The target was a KaiB domain-containing protein from Chromatiaceae.

Target sequence: MTVVSPRNLKLFVTGDAPRSKRARANLAEALERIGLDPDAVPEIDLSADPVQTLTFGIFATPALLRTSEAGDTEVLYGDLSERRALERFLALG

Starting minibinder sequence: SIDDLLFLIFSGIRLKNLEEANAFLNFLYDLIELAKGKGNKRRYRQFKRLYRKYKRVRDRFAAAQ

Computed backbone of the complex, before any changes:
């Protein structure tokens, strides 16, 4: 089963930092491959809203957070450049 | 300030493993570069100090694996 809902994803970034830009692009590409809308994934910017980022337990960006329907969370840190790791992360659930 | 609060919080981060340490160091590197680009020498020095501290933590994790 490879169903992931964009509403269960959050991308945490820091402004225009190079790794954050790459993560944004890599996530969008991966979502498009599986037929999902990248614009549906909320993006949370540490430089604009640090309290919200820390409330989710995110202390490093870029980071992709996935929350299950049961409330469990998984985090993938980094620029999401390893395609298979990202695809496996999106397939979890 | 919000930046001062973030510095205090980042000073007390407890890293659990090598993956978290690498992610945090990469993140601190990005903060250092942003501070450098803005000409903020104080913030640059603060984040460089944190980077050196957590580099030692990361190296201990790497040696333990």
């Amino acid at each position: 089963m490879t169903v992931v809902s964009p509403r269960n994803l959050k991308l945490f970034v820091t402004g225009d930092a190079p790794r954050s830009k790459r993560a944004r692009a890599n996530l969008a590409e991966a979502l498009e491959r599986i037929g999902l809308d990248p614009d549906a994934v909320p993006e949370i910017d540490l430089s604009a809203d640090p309290v919200q980022t820390l409330t989710f337990g995110i202390f490093a960006t870029p980071a992709l957070l996935r929350t299950s329907e049961a409330g469990d969370t998984e985090v993938l840190y980094g620029d999401l450049s390893e395609r298979r790791a990202l695809e496996r992360f999106l397939a979890l659930g | 300030s919000i930046d001062d609060l973030l510095f205090l919080i980042f000073s007390g981060i407890r890293l659990k493993n090598l993956e978290e340490a690498n992610a945090f160091l990469n993140f601190l590197y990005d903060l250092i570069e942003l501070a450098k680009g803005k000409g903020n020498k104080r913030r640059y020095r603060q984040f460089k100090r944190l980077y050196r501290k957590y580099k030692r933590v990361r190296d201990r994790f790497a040696a333990a694996q």

Every structure and outcome here was predicted by computer, and nothing was measured in a lab.

## Design 1: I9V/D30Q

In the starting binder, I9 on helix 1 rested against target L54, while D30 on helix 2 touched target A17 and formed a salt bridge with R19. With I9V/D30Q, computed binding went down sharply. No reliable binding position emerged, but losing the charge that paired with R19 is a plausible cause. The starting sequence remained the parent, the best design so far.

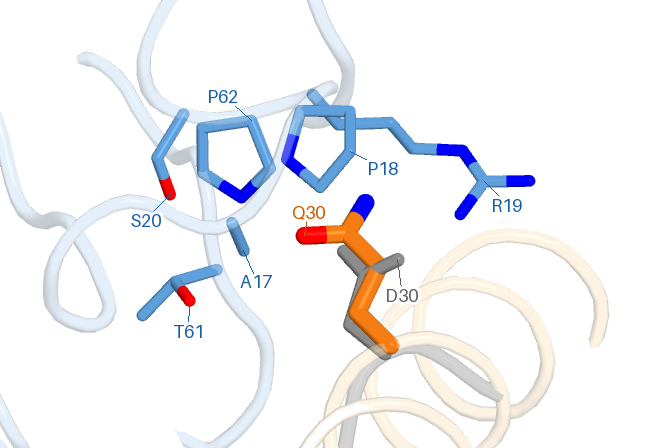
D30Q, overlaid on the parent's pose near target A17, P18 and R19, with the old side chain gray, the new one orange and target residues blue. Each close-up shows one of several predicted models, with close polar atoms joined by dashes; the text counts only contacts that most of the models share.

## Design 2: E20I/A23L/F27M

These substitutions ran along helix 2, where E20 touched target F59, A23 met Y77, and F27 lay against L46, F59, A60 and T61. The predicted effect was negative. The binder could not be placed with confidence, so its contacts offered no explanation.

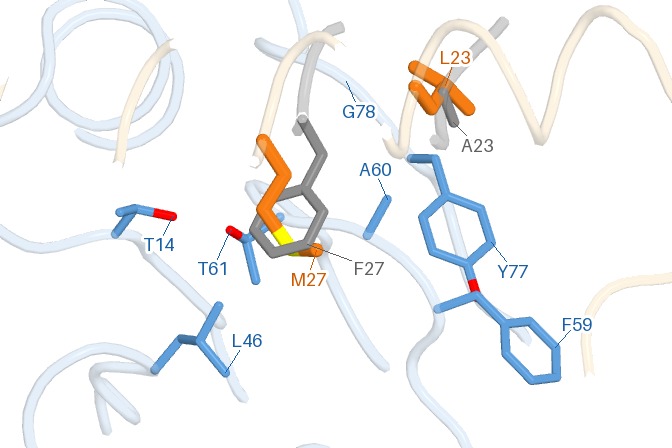
F27M and A23L beside target L46, F59, A60, T61 and Y77.

## Design 3: N26D/F27M

F27M returned with a substitution at binder N26, which hydrogen-bonded to target R19. Computed binding held about level, and the parent stayed. D26 kept a backbone hydrogen bond to R19, and M27 retained all the ring's partners except F59. New helix 1 contacts with target L46, S47 and P50 may have offset the losses.

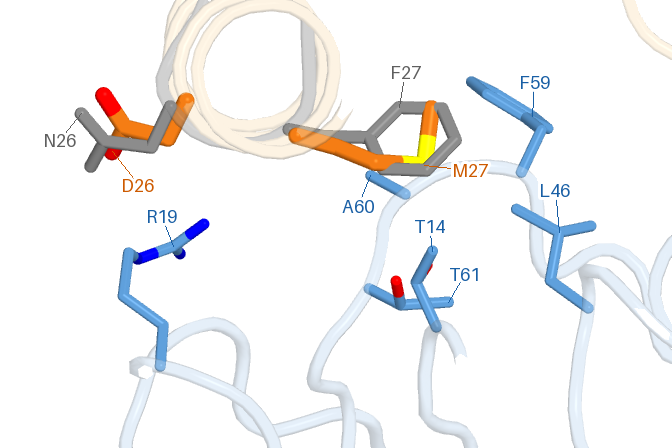
F27M and N26D with target R19, L46, F59, A60 and T61.

## Design 4: L6M/F27Y/Y29D

Binder L6 sat against target P50, F27 covered the patch around A60, and Y29 only grazed R19. Computed binding went up, making L6M/F27Y/Y29D the new parent.

M6 and D29 kept their predecessors' contacts. Y27 gained a hydrogen bond to target T14, while binder D30 gained one to the backbone of R19 and N26 lost one to that arginine. Tyrosine probably suited this patch by combining a ring for packing with a polar tip, though its contribution was not isolated.

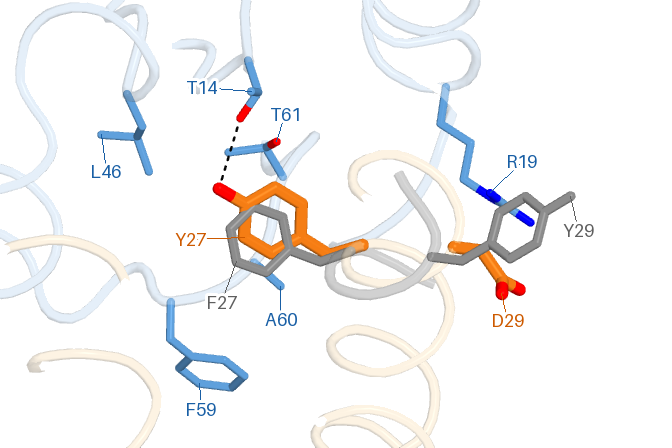
F27Y and Y29D with target T14, R19, F59, A60 and T61.

## Design 5: I2Y/L34E

I2, at the start of helix 1, touched target P50, and L34 on helix 2 touched target A17. Replacing them had a negative predicted effect. Y2 hydrogen-bonded to target D49 and the V51 backbone, and E34 to S47, but the binder shifted and its L15 and E20 left target F59. The added bonds apparently did not repay the lost packing.

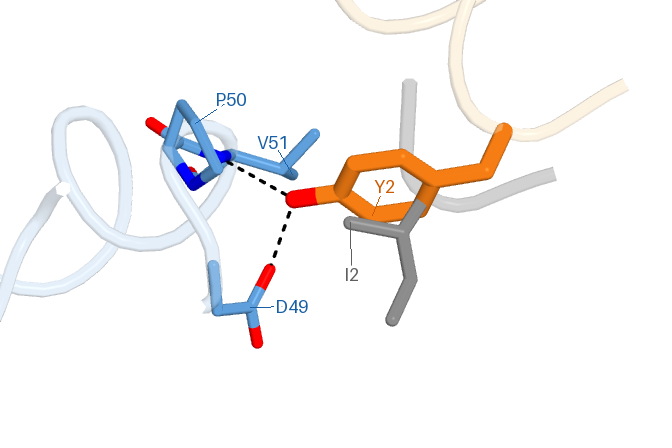
I2Y near target D49, P50 and V51, with the parent overlaid on the new pose.

## Design 6: N26E/L34Y

The parent's N26 met target R19 through packing and a backbone hydrogen bond, and its L34 leaned on A17. The predicted effect of N26E/L34Y was roughly neutral, and neither was kept. E26 formed a salt bridge with R19, but Y34 found no stable partner and binder D30 lost contacts with target A17, P18 and the R19 backbone. Gains and losses may have cancelled.

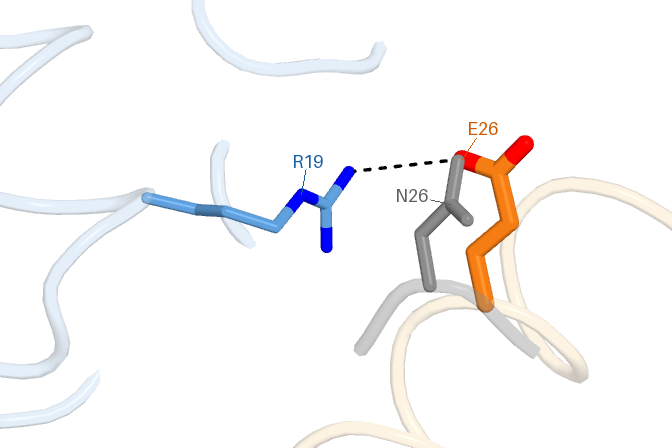
N26E beside target R19.

## Design 7: A23D/Y27V

Binder A23 touched target Y77, while Y27 spanned T14, F59, A60 and T61. Computed binding went down with A23D/Y27V. V27 reached only A60 and T61, and D23 met A60 instead of Y77. Either removing the ring or putting a charge near the target's aromatic residues could have been costly.

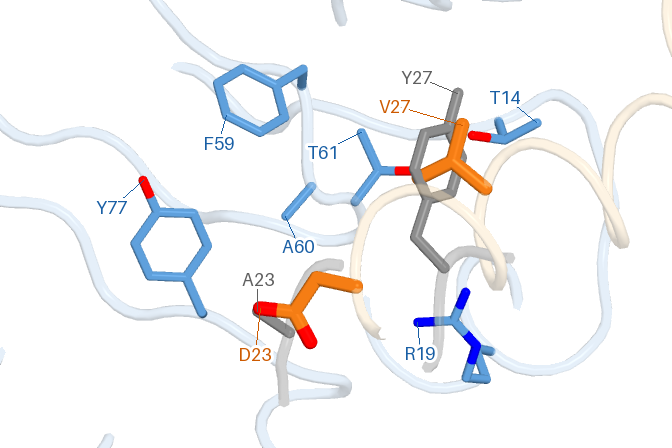
Y27V and A23D among target T14, F59, A60, T61 and Y77.

## Design 8: E20R/D29Y

This pair reversed the charge of binder E20, which lay against target F59, and restored tyrosine in place of D29, which brushed R19. The predicted effect was strongly negative, with no dependable pose to inspect. Both substitutions removed an acid, so a less favorable charge balance is one possibility.

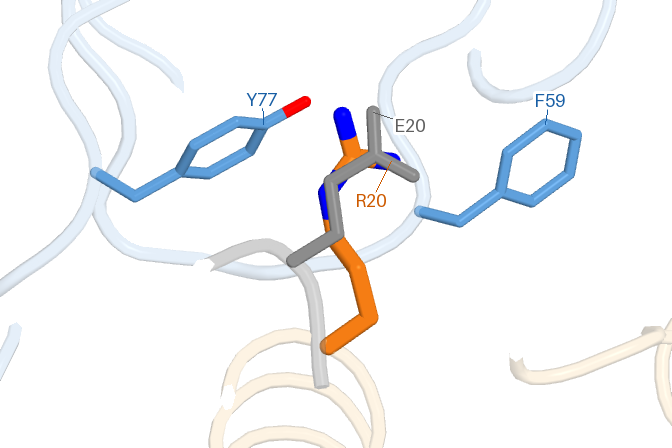
E20R near target F59 and Y77.

## Design 9: I9K/F10V

On helix 1, I9 contacted target T53 and L54, while F10 just reached F59. Computed binding was essentially unchanged, so the parent stood. K9 hydrogen-bonded to target T53 and the I58 backbone, and V10 made no lasting contact. Binder Y27 lost its bond to T14, suggesting that other interactions could stand in for it.

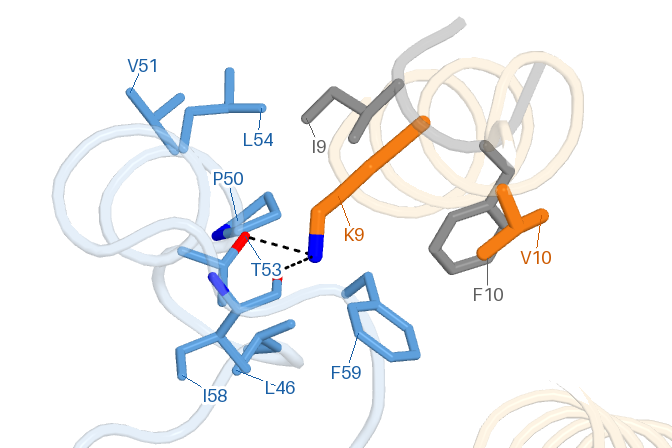
I9K and F10V with target T53, L54, I58 and F59.

## Design 10: I2S/E20K/Y27W

The parent's I2 touched target P50, E20 touched F59, and Y27 bonded to T14. Changing all three sent computed binding down. S2 stayed on P50 and W27 hydrogen-bonded to both T14 and T61, yet binder L15, K20 and F24 all lost their hold on F59. That loss probably outweighed what the larger ring gained.

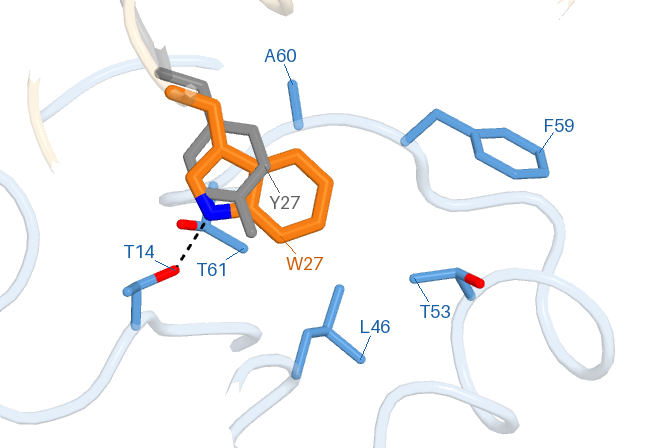
Y27W among target T14, L46, T53, F59, A60 and T61.

## Design 11: L15H/Y27W/D30L

Y27W came back with substitutions at L15, a binder loop residue on target F59, and D30, the salt-bridge partner of target R19. Computed binding went down steeply, and the binder's placement became uncertain. Leucine cannot form that bridge and histidine is more polar than the residue it replaced, so both patches may have suffered.

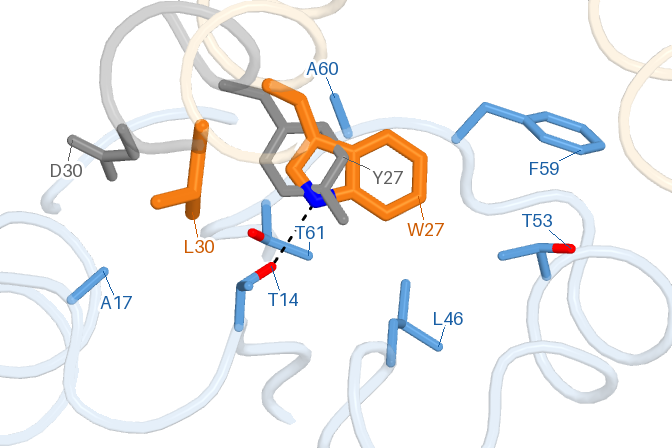
Y27W and D30L near target T14, A17, F59, A60 and T61.

## Design 12: I13V/N22D

I13 in the binder's loop rested on target F59, whereas N22 on helix 2 had no consistent partner. The predicted effect was positive, and both substitutions were carried forward. V13 still touched F59 and D22 remained unengaged, so the contacts did not explain the gain. An easier fit in the loop or extra negative charge might have helped.

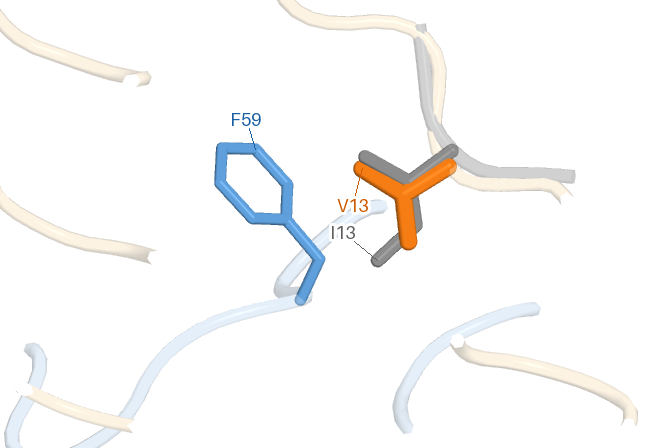
I13V beside target F59.

## Design 13: A23I/L34V

On helix 2, A23 met target Y77 and L34 met target A17. Computed binding went up by a wide margin with A23I/L34V, which became the parent.

I23 spanned target F59 and Y77, while V34 kept A17. Binder F10 also settled against F59 as Y27 left it. Isoleucine plausibly filled space between the two target rings that alanine could not, although V34 may share the credit. Greater bulk was no guarantee, since leucine at position 23 had accompanied a predicted decline in design 2.

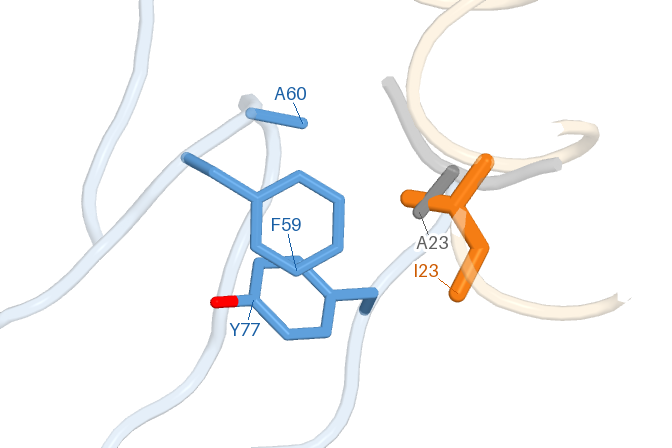
A23I with target F59, A60 and Y77.

## Design 14: F24W/L31S

Binder F24 pressed on target F59, and L31 skimmed T14. Here the predicted effect was negative. W24 kept F59 and S31 had no stable contact, but the binder moved, taking its I2 and L5 off target P50. The bulkier ring may have forced the shift.

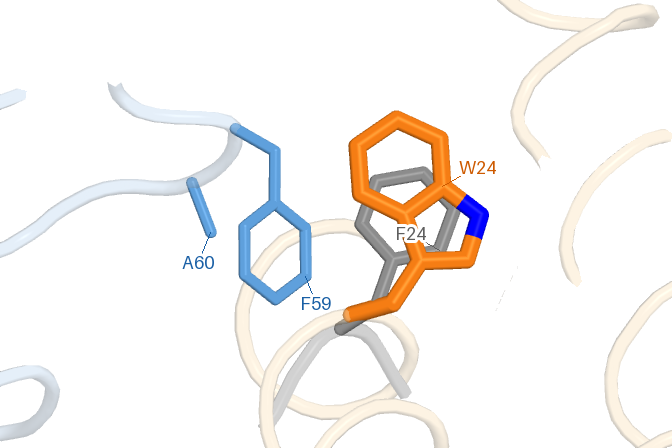
F24W beside target F59 and A60.

## Design 15: I2V/V13M

The parent's I2 now lay against target A48 and P50, with V13 on F59. I2V/V13M drove computed binding far down. V2 retained only P50, and although M13 touched F59, binder F10 no longer did. Methionine may have crowded that cluster while valine shortened the reach of helix 1.

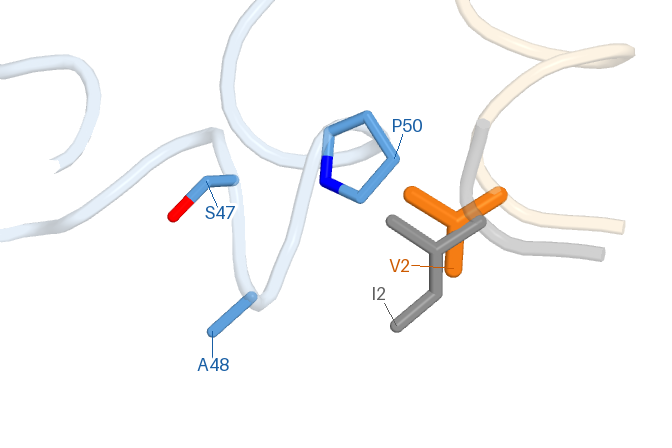
I2V near target S47, A48 and P50.

## Design 16: F10H/L15V/F24Y

Binder F10, L15 and F24 all contacted target F59, with F10 also touching T53. Computed binding went down when they were replaced. Y24 stayed on F59, but H10 disengaged, V15 hardly reached it, and binder Y27 lost target T14. A thinner, more polar shell around F59 is a likely reason.

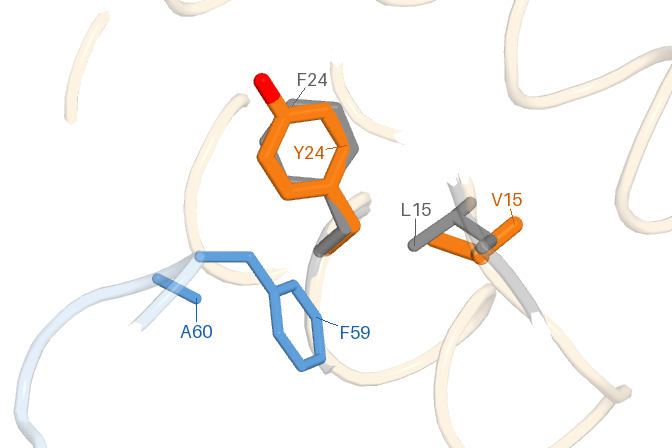
F24Y and L15V beside target F59 and A60.

## What this target wants from a binder

Design 13 was the best overall, with computed binding far above the start. It carried L6M/I13V/N22D/A23I/F27Y/Y29D/L34V.

Final sequence: SIDDLMFLIFSGVRLKNLEEADIFLNYLDDLIEVAKGKGNKRRYRQFKRLYRKYKRVRDRFAAAQ

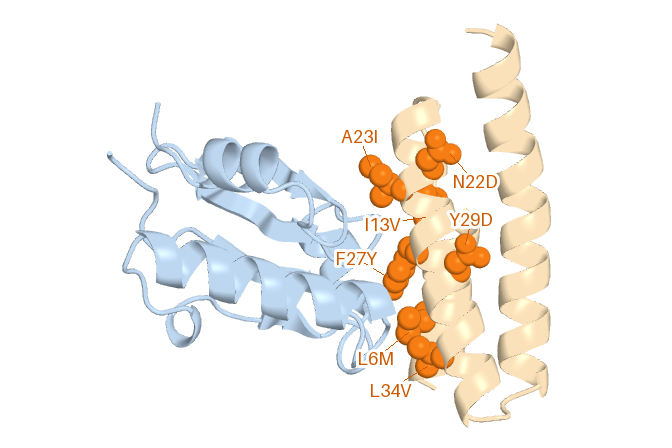
The final complex, with the target pale blue, the binder pale orange and side chains that differ from the start as orange spheres.

Substitutions always came in groups, so preferences at single positions are inferences. The predictions favored a hydrophobic shell around target F59, built from binder F10, V13, L15 and F24, with I23 extending to target Y77. Binder I2, L5, M6 and I9 supplied nonpolar cover around target P50, although lysine was tolerated at position 9.

Along helix 2, they favored tyrosine at position 27 against target T14, A60 and T61, aspartate at 30 paired with target R19, and a compact valine at 34 on target A17.

The predictions argued against replacing binder I2, E20 or D30, since every design that did so lost computed binding. They also disfavored a small valine or oversized tryptophan at position 27, and new hydrogen bonds gained at the expense of the shell around target F59.